# A nanobody against an Emiliania huxleyi kinase-domain protein

The target was a protein kinase domain-containing protein from Emiliania huxleyi, possibly just one domain of it: LTGMTGSLRYMAPEVALSQPYNHKAEVFSFTSLLYHMLSRRKPFEFMTPSVFLREACRGGNRPPLGKAWPAQLRGLVAAGWSAELAERPEFEAVVRALEAMPRE

We started from this nanobody: QVQLQESGGGLVQAGGSLRLSCVASGRTSRKYAAVWFRQAPGKERKFVAAIMNSKTFYAESVKGRFTISRDNAKNTVHLQMNSLKPEDTAVYYCHSLFYHDDDFYWGKGTQVTVSS

Backbone model:
Amino acid sequence: LTGMTGSLRYMAPEVALSQPYNHKAEVFSFTSLLYHMLSRRKPFEFMTPSVFLREACRGGNRPPLGKAWPAQLRGLVAAGWSAELAERPEFEAVVRALEAMPRE
Amino acid sequence: QVQLQESGGGLVQAGGSLRLSCVASGRTSRKYAAVWFRQAPGKERKFVAAIMNSKTFYAESVKGRFTISRDNAKNTVHLQMNSLKPEDTAVYYCHSLFYHDDDFYWGKGTQVTVSS
Repeated sequence: LTGMTGSLRYMAPEVALSQPYNHKAEVFSFTSLLYHMLSRRKPFEFMTPSVFLREACRGGNRPPLGKAWPAQLRGLVAAGWSAELAERPEFEAVVRALEAMPRE
Repeated sequence: QVQLQESGGGLVQAGGSLRLSCVASGRTSRKYAAVWFRQAPGKERKFVAAIMNSKTFYAESVKGRFTISRDNAKNTVHLQMNSLKPEDTAVYYCHSLFYHDDDFYWGKGTQVTVSS
């Protein structure tokens, strides 16, 4: 058994903490999918649910970004994972990054 | 050991409809997320639609014409494609992420050809 279910590791902090949220919560979740596809590693891979809530959601900790990624993609992932809803890009920017994803 | 199989592609005239399916086999949990991409000849793969935790998302070029849905009982994701245009011609790929699983799974694709 993993220590964290797939749905939780992709939740925005405000959703996981049962706080008010808007469409920017889904941007966070898509950013986590983008991270998974770019890095080929699960976001928050070795966190248990309690560690995820404490460190990622409340503490703001994020996985390291790939040094080989294009700078624009690194920036989009960093912004999409912002604790501040307004700093997260709109879904359309995330979709453009997905369109650039390597096949392999 | 999860295998993804896309189906439902084919040849259709412009204005027509197709319904694609993405079925998982093997030992799986319920799907958490599924994403459809498409790749036209000589082009990069492009995002089409996604469903994640009951929310749906669409590329602007297909919004209003395509509908993604999920049948959790059958562990199947569908893409209903209406009002098809020749520019929708592509191989369509389904990628899925399952609850309690370690990785994305990628299908082999299904060809959609829309004639004018």

Residues are numbered sequentially along each chain, without an antibody numbering scheme. All the structures and binding effects we will look at were computed, not measured.

The site was a largely helical surface, with the target's F30, L33, M37, F91, V95 and L98 forming a hydrophobic stretch among charged residues such as E26, K42 and R103. The starting nanobody reached it with all three CDR loops and part of its framework. Each variant was made from the best design up to that point, which I'll call the parent sequence.

## 1. L97->Q + Y99->F

With L97->Q + Y99->F, the binder was predicted to be poorer than the parent sequence. In CDR3, L97 had rested against the target's Y10 and L33, and Y99 against its S7. The variant could not be placed reliably. A polar amide may have suited that greasy spot badly, or the tyrosine hydroxyl may have mattered. We kept neither mutation.

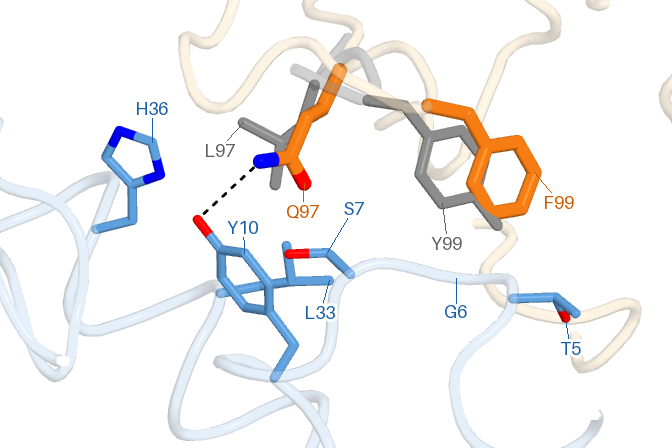
L97->Q + Y99->F near the target's S7, Y10 and L33, with old side chains gray, new ones orange and target residues blue. Throughout, dashed lines are the polar contacts of just the one model drawn; a bond that most other predictions lack is treated as absent in the text.

## 2. D103->Q + F104->W

When D103->Q + F104->W was made, predicted binding stayed about where it was. In CDR3, D103 had only grazed the target's H36, and glutamine found no lasting partner. Tryptophan kept the contacts F104 had with the target's L33 and M37, while H36 passed to the binder's L97. A larger ring seemed tolerable in this pair, but the parent sequence stayed.

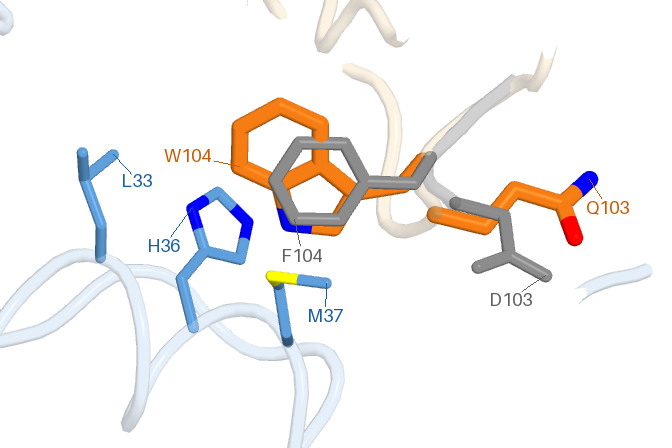
D103->Q + F104->W beside the target's L33, H36 and M37, with the old binder overlaid on the new pose.

## 3. F57->R

The F57->R mutation reduced predicted affinity. This CDR2 phenylalanine had leaned on the target's F91, and with arginine no dependable pose emerged. A charge was probably a poor replacement beside that aromatic ring, and we left it behind.

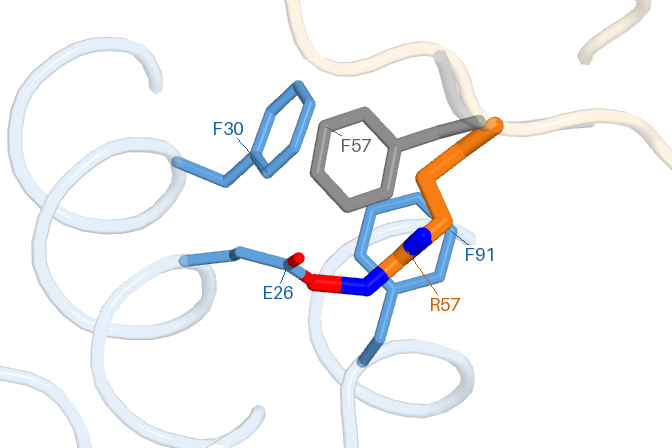
F57->R near the target's E26, F30 and F91.

## 4. K55->V + F57->L

So, K55->V + F57->L against the parent sequence: the variant was expected to bind far more tightly. In CDR2, K55 had lain against the target's E26, and valine kept that contact while adding F30 and F91. Leucine at 57 held on to the target's F91 and also reached F30, V94 and V95.

These compact, branched side chains apparently fitted the hydrophobic patch better, though this comparison could not divide the credit. Both went into the parent sequence.

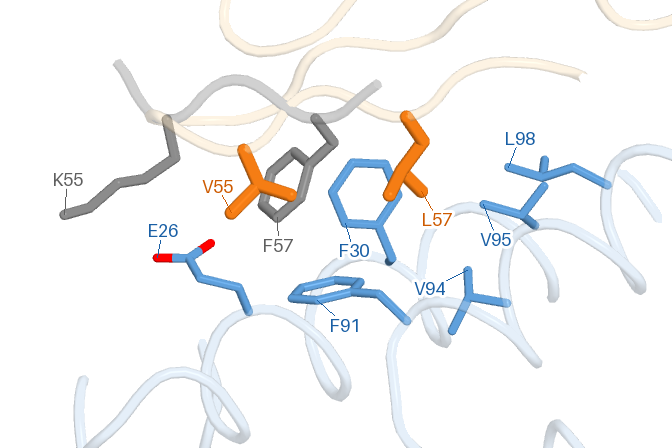
K55->V + F57->L among the target's E26, F30, F91, V94 and V95.

## 5. H100->D

The modelled interface for H100->D was better than that of the parent sequence. This CDR3 histidine had just brushed the target's T5, and aspartate made no consistent contact. Elsewhere, the binder's M52 picked up the target's Y10, so the benefit may have been indirect. We carried D100 forward.

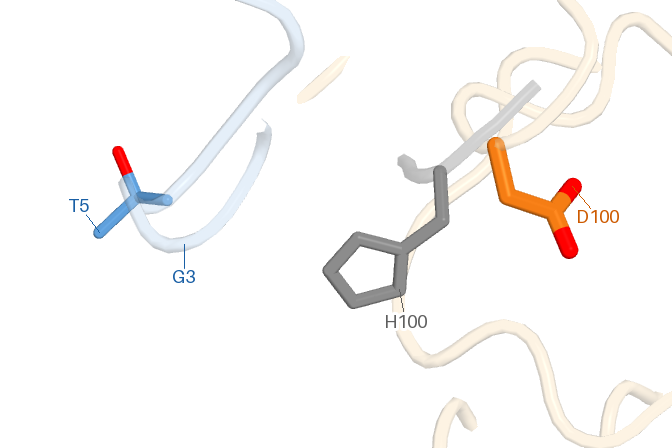
H100->D near the target's G3 and T5.

## 6. M52->R

The binder with M52->R was predicted to fall far short of the parent sequence. This CDR2 methionine had nestled among the target's Y10, S29, F30 and L33, and the variant had no trustworthy pose. Burying a charge among mostly nonpolar neighbors was the likely problem, so methionine stayed.

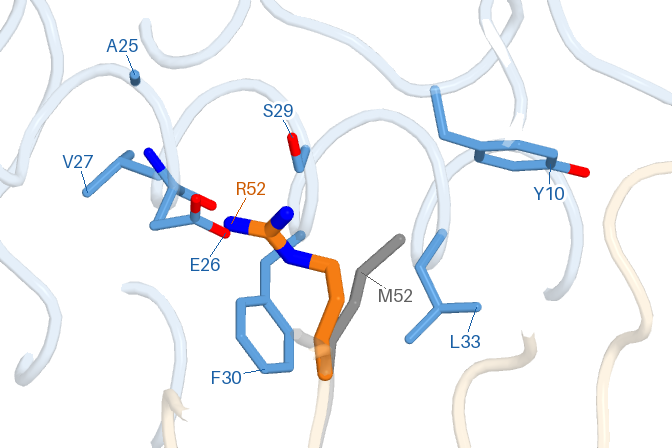
M52->R overlaid on the earlier pose, near the target's Y10, S29, F30 and L33.

## 7. V55->R

V55->R gave what was computed to be a much poorer binder. Arginine formed a salt bridge with the target's E26 and still touched F91, but gave up valine's contact with F30. The binder's L57 also lost the target's V94. The ion pair apparently could not repay the disturbed hydrophobic fit, and we kept valine.

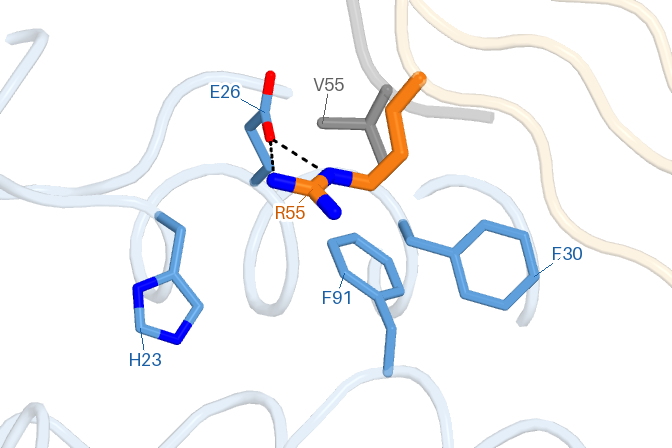
V55->R beside the target's E26, F30 and F91.

## 8. F104->V

With F104->V, predicted binding dropped sharply. Phenylalanine had spanned the target's L33, H36 and M37, whereas valine reached only H36. The binder's V35 and H95 picked up the target's M37, but CDR2 lost contacts with Y10, F30 and V94. Valine was probably too short for this space and was discarded.

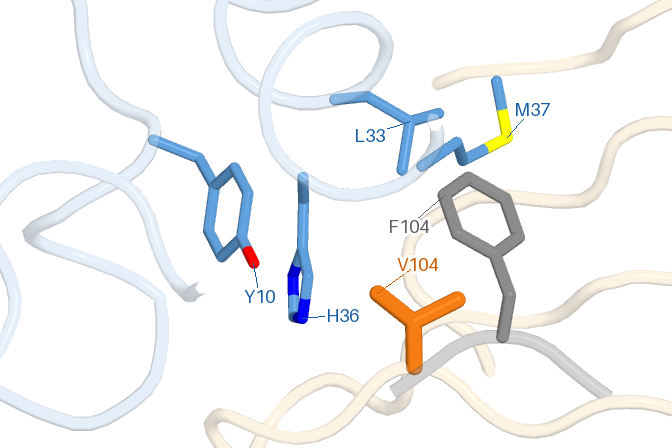
F104->V facing the target's L33, H36 and M37.

## 9. M52->R + N53->R

The M52->R + N53->R pair greatly reduced predicted affinity. In CDR2, N53 had no regular partner, while M52 had sat against the target's Y10, S29, F30 and L33. The variant's placement was uncertain. Since M52->R had done similar damage alone, we learned little about position 53, and kept neither mutation.

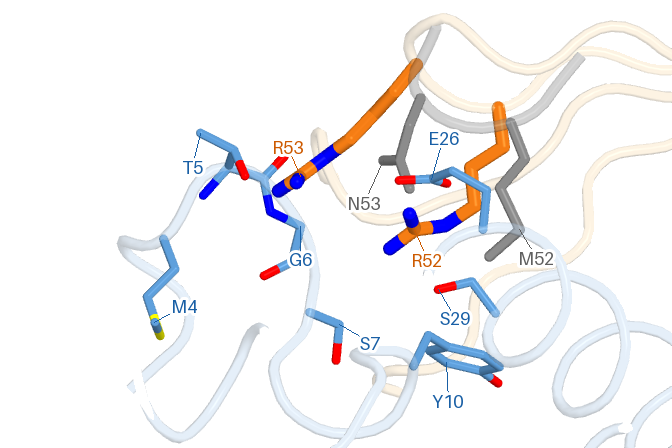
M52->R + N53->R overlaid on the earlier pose, near the target's Y10, E26 and S29.

## 10. R30->S + D102->S

Set against the parent sequence, R30->S + D102->S was expected to bind more weakly. Position 30, in CDR1, made no sustained contact either way. By now, D102 in CDR3 formed a salt bridge with the target's R9 and lay against Y10 and K42, whereas serine merely skimmed K42. Losing an acid between two basic residues was the likelier cause, although it was not tested alone. Both mutations were dropped.

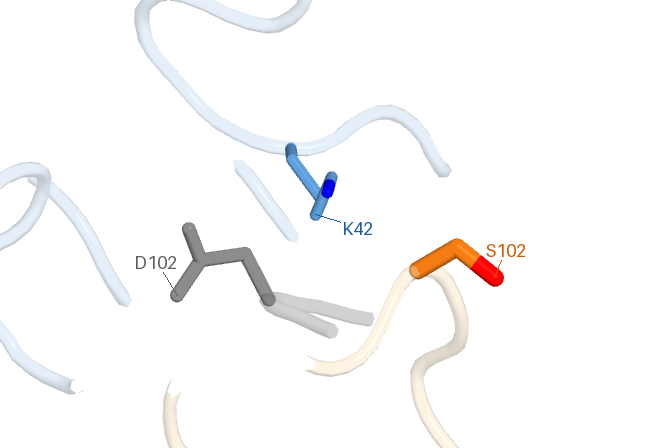
D102->S near the target's K42, with the old binder overlaid on the new pose.

## 11. K31->F + N53->R

The computed interface for K31->F + N53->R was worse than the parent sequence's. Position 31, in CDR1, stayed clear of the target in both. Unlike asparagine, arginine at 53 made a salt bridge with the target's E26, and the binder's D102 gained one with K42, while its M52 lost the target's Y10. Extra salt bridges again brought no net gain, though we could not tell which mutation was responsible. Neither was retained.

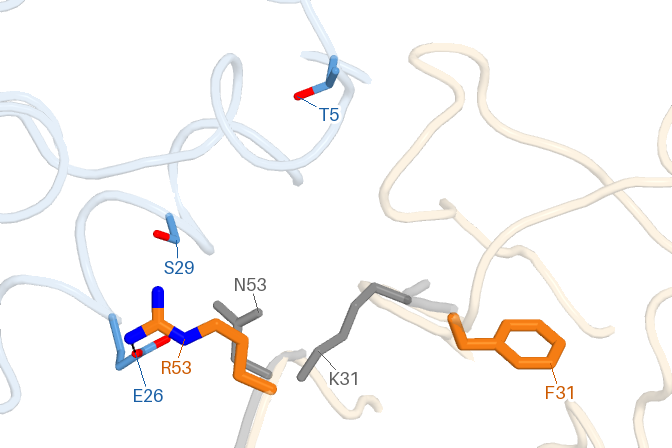
K31->F + N53->R near the target's T5, E26 and S29.

## 12. D103->M + F104->L

The binder with D103->M + F104->L was predicted to outbind the parent sequence. Where aspartate had been at the fringe of the target's H36, methionine settled against K42, perhaps using the hydrocarbon part of that lysine. Leucine covered the target's L33, H36 and M37, just as phenylalanine had. Either mutation could have helped, and both joined the parent sequence.

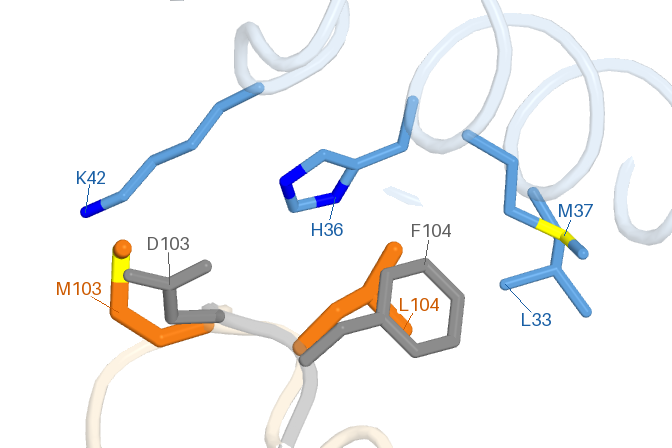
D103->M + F104->L beside the target's L33, H36, M37 and K42.

## 13. L104->F

L104->F made for a poorer binder in the prediction. Both side chains met the target's L33, H36 and M37, and the binder's A33 even gained a contact with the target's L33. With M103 unchanged, this isolated a preference for leucine, perhaps a matter of shape, since the contacts did not explain it. Leucine stayed.

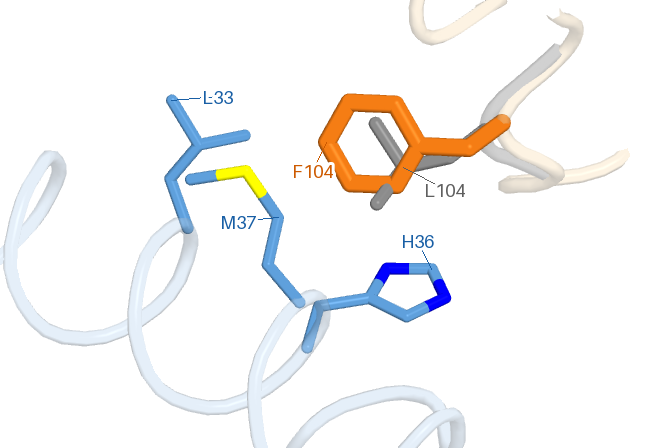
L104->F against the target's L33, H36 and M37.

## 14. M52->R

When M52->R was made in the current parent sequence, predicted binding fell steeply. The nanobody adopted a different pose. Instead of methionine's place among the target's Y10, S29, F30 and L33, arginine lay along L33, H36 and M37, with a hydrogen bond to H36. That shift suggested the original pocket could not accommodate it, and we kept methionine.

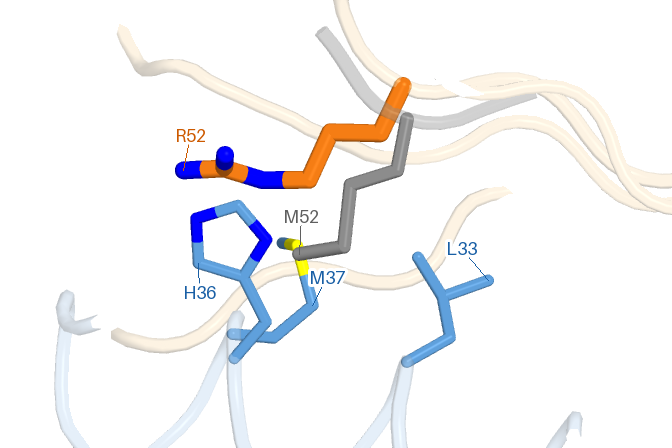
M52->R near the target's L33, H36 and M37, with the old binder overlaid on the new pose.

## 15. K31->I

The K31->I mutation enhanced predicted affinity. Neither lysine nor isoleucine held a contact with the target, so the contacts offered no explanation. An effect on the shape of CDR1 was possible, but that is a guess. I31 entered the parent sequence.

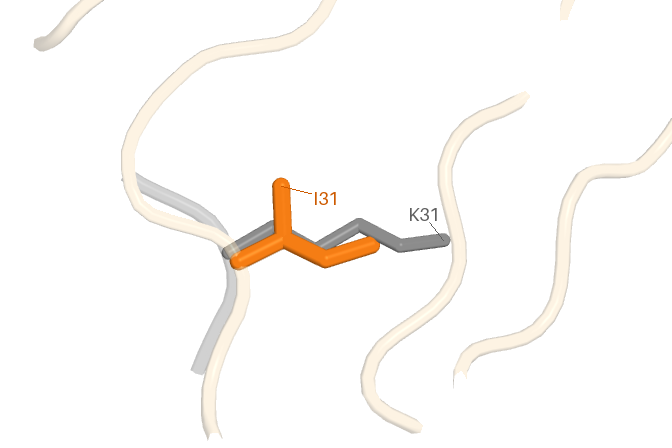
K31->I, with no target residue close enough to be drawn.

## 16. V55->K

Compared with the parent sequence, V55->K was expected to bind less tightly. Lysine kept the target's F30 and F91 but lost E26, despite its opposite charge. The binder's M52, H95 and L104 also lost the target's Y10, M37 and L33, respectively. As with arginine, a long, charged side chain seemed to unsettle the wider fit. Valine remained, now with support independent of the mutation at 57.

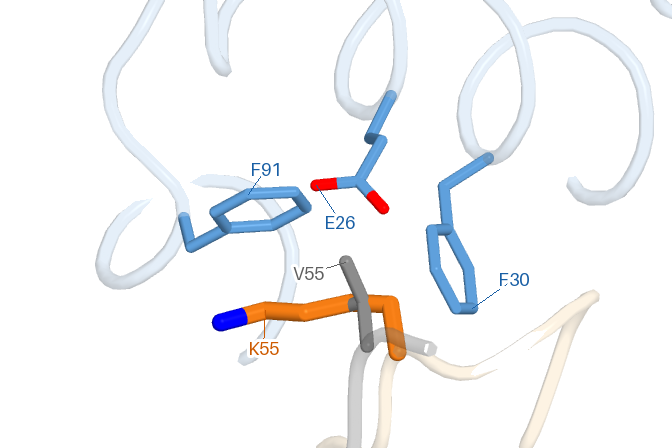
V55->K beside the target's E26, F30 and F91.

## 17. I51->M

The modelled interface for I51->M was worse than that of the parent sequence. Both side chains at this CDR2 position only brushed the target's F30, but the binder's H95 lost the target's M37. Isoleucine may have helped support the loop from within, and we kept it.

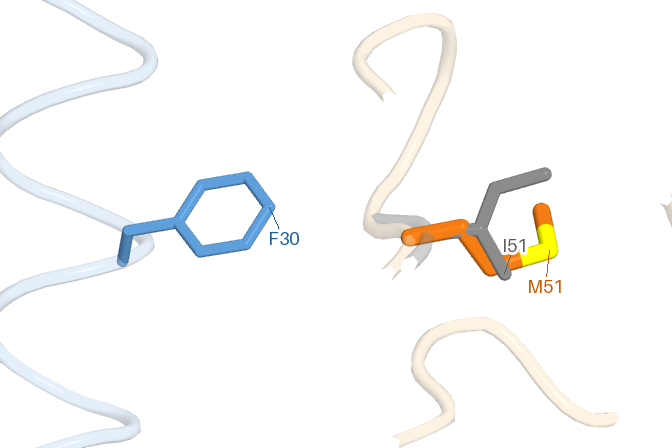
I51->M near the target's F30.

## 18. L104->V

The binder with L104->V was predicted to underperform the parent sequence by a wide margin. Valine maintained none of leucine's contacts with the target's L33, H36 and M37. The binder's Y32 and Y99 also lost the target's G6, and its H95 lost M37. Once more valine seemed to lack the reach, so leucine stayed.

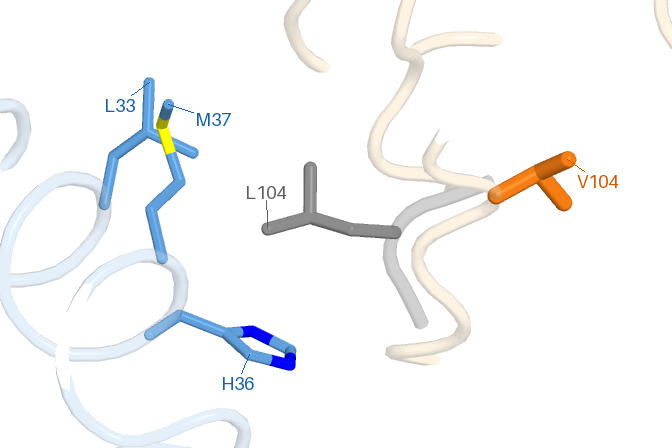
L104->V facing the target's L33, H36 and M37.

## 19. Y58->R

Y58->R left the binder roughly on par with the parent sequence in predicted binding. Tyrosine and arginine alike only skimmed the target's V95, although the binder's M52 lost the target's Y10. This CDR2 position seemed peripheral enough to tolerate a charge, and the parent sequence was unchanged.

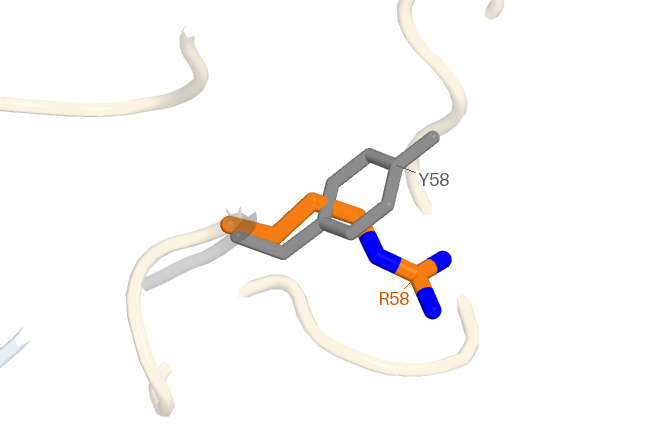
Y58->R, with no target residue close enough to be drawn.

## What the predictions favored

The best design overall came from variant 15: QVQLQESGGGLVQAGGSLRLSCVASGRTSRIYAAVWFRQAPGKERKFVAAIMNSVTLYAESVKGRFTISRDNAKNTVHLQMNSLKPEDTAVYYCHSLFYDDDMLYWGKGTQVTVSS

It carried K31->I + K55->V + F57->L + H100->D + D103->M + F104->L, had a confidently modelled interface, and was predicted to bind far better than the starting nanobody.

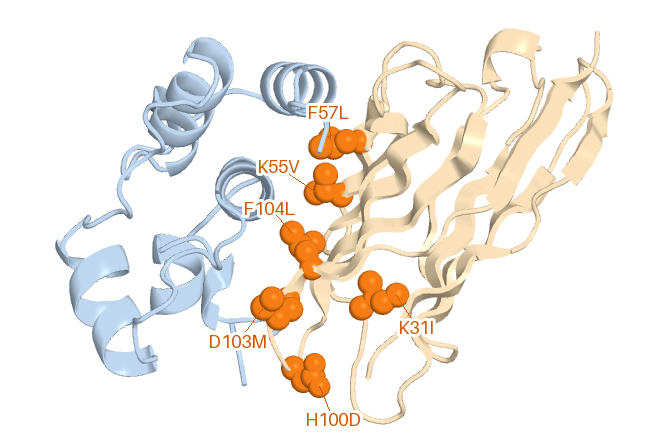
The final complex, with the target pale blue, the binder pale orange and side chains that differ from the start as orange spheres.

Above all, the predictions favored well-fitted hydrophobic side chains. In CDR2, that meant M52 among the target's Y10, F30 and L33, with V55 and L57 over its F30 and F91. In CDR3, position 104 needed enough reach to cover the target's L33, H36 and M37, and leucine did better than phenylalanine. The binder's L97 on the target's Y10, and its framework F37 and F47 on M37 and L98, completed this surface, though they were never tested individually.

Around that core, the favored design paired the binder's D102 with the target's R9, its E44 with the target's R103, and its M103 with the target's K42. The binder's I31 and D100 helped without any clear direct contact.

The predictions argued against arginine at binder positions 52 and 57, either arginine or lysine at 55, and a side chain as short as valine at 104. On this target, they favored preserving the hydrophobic fit over adding a salt bridge to its E26.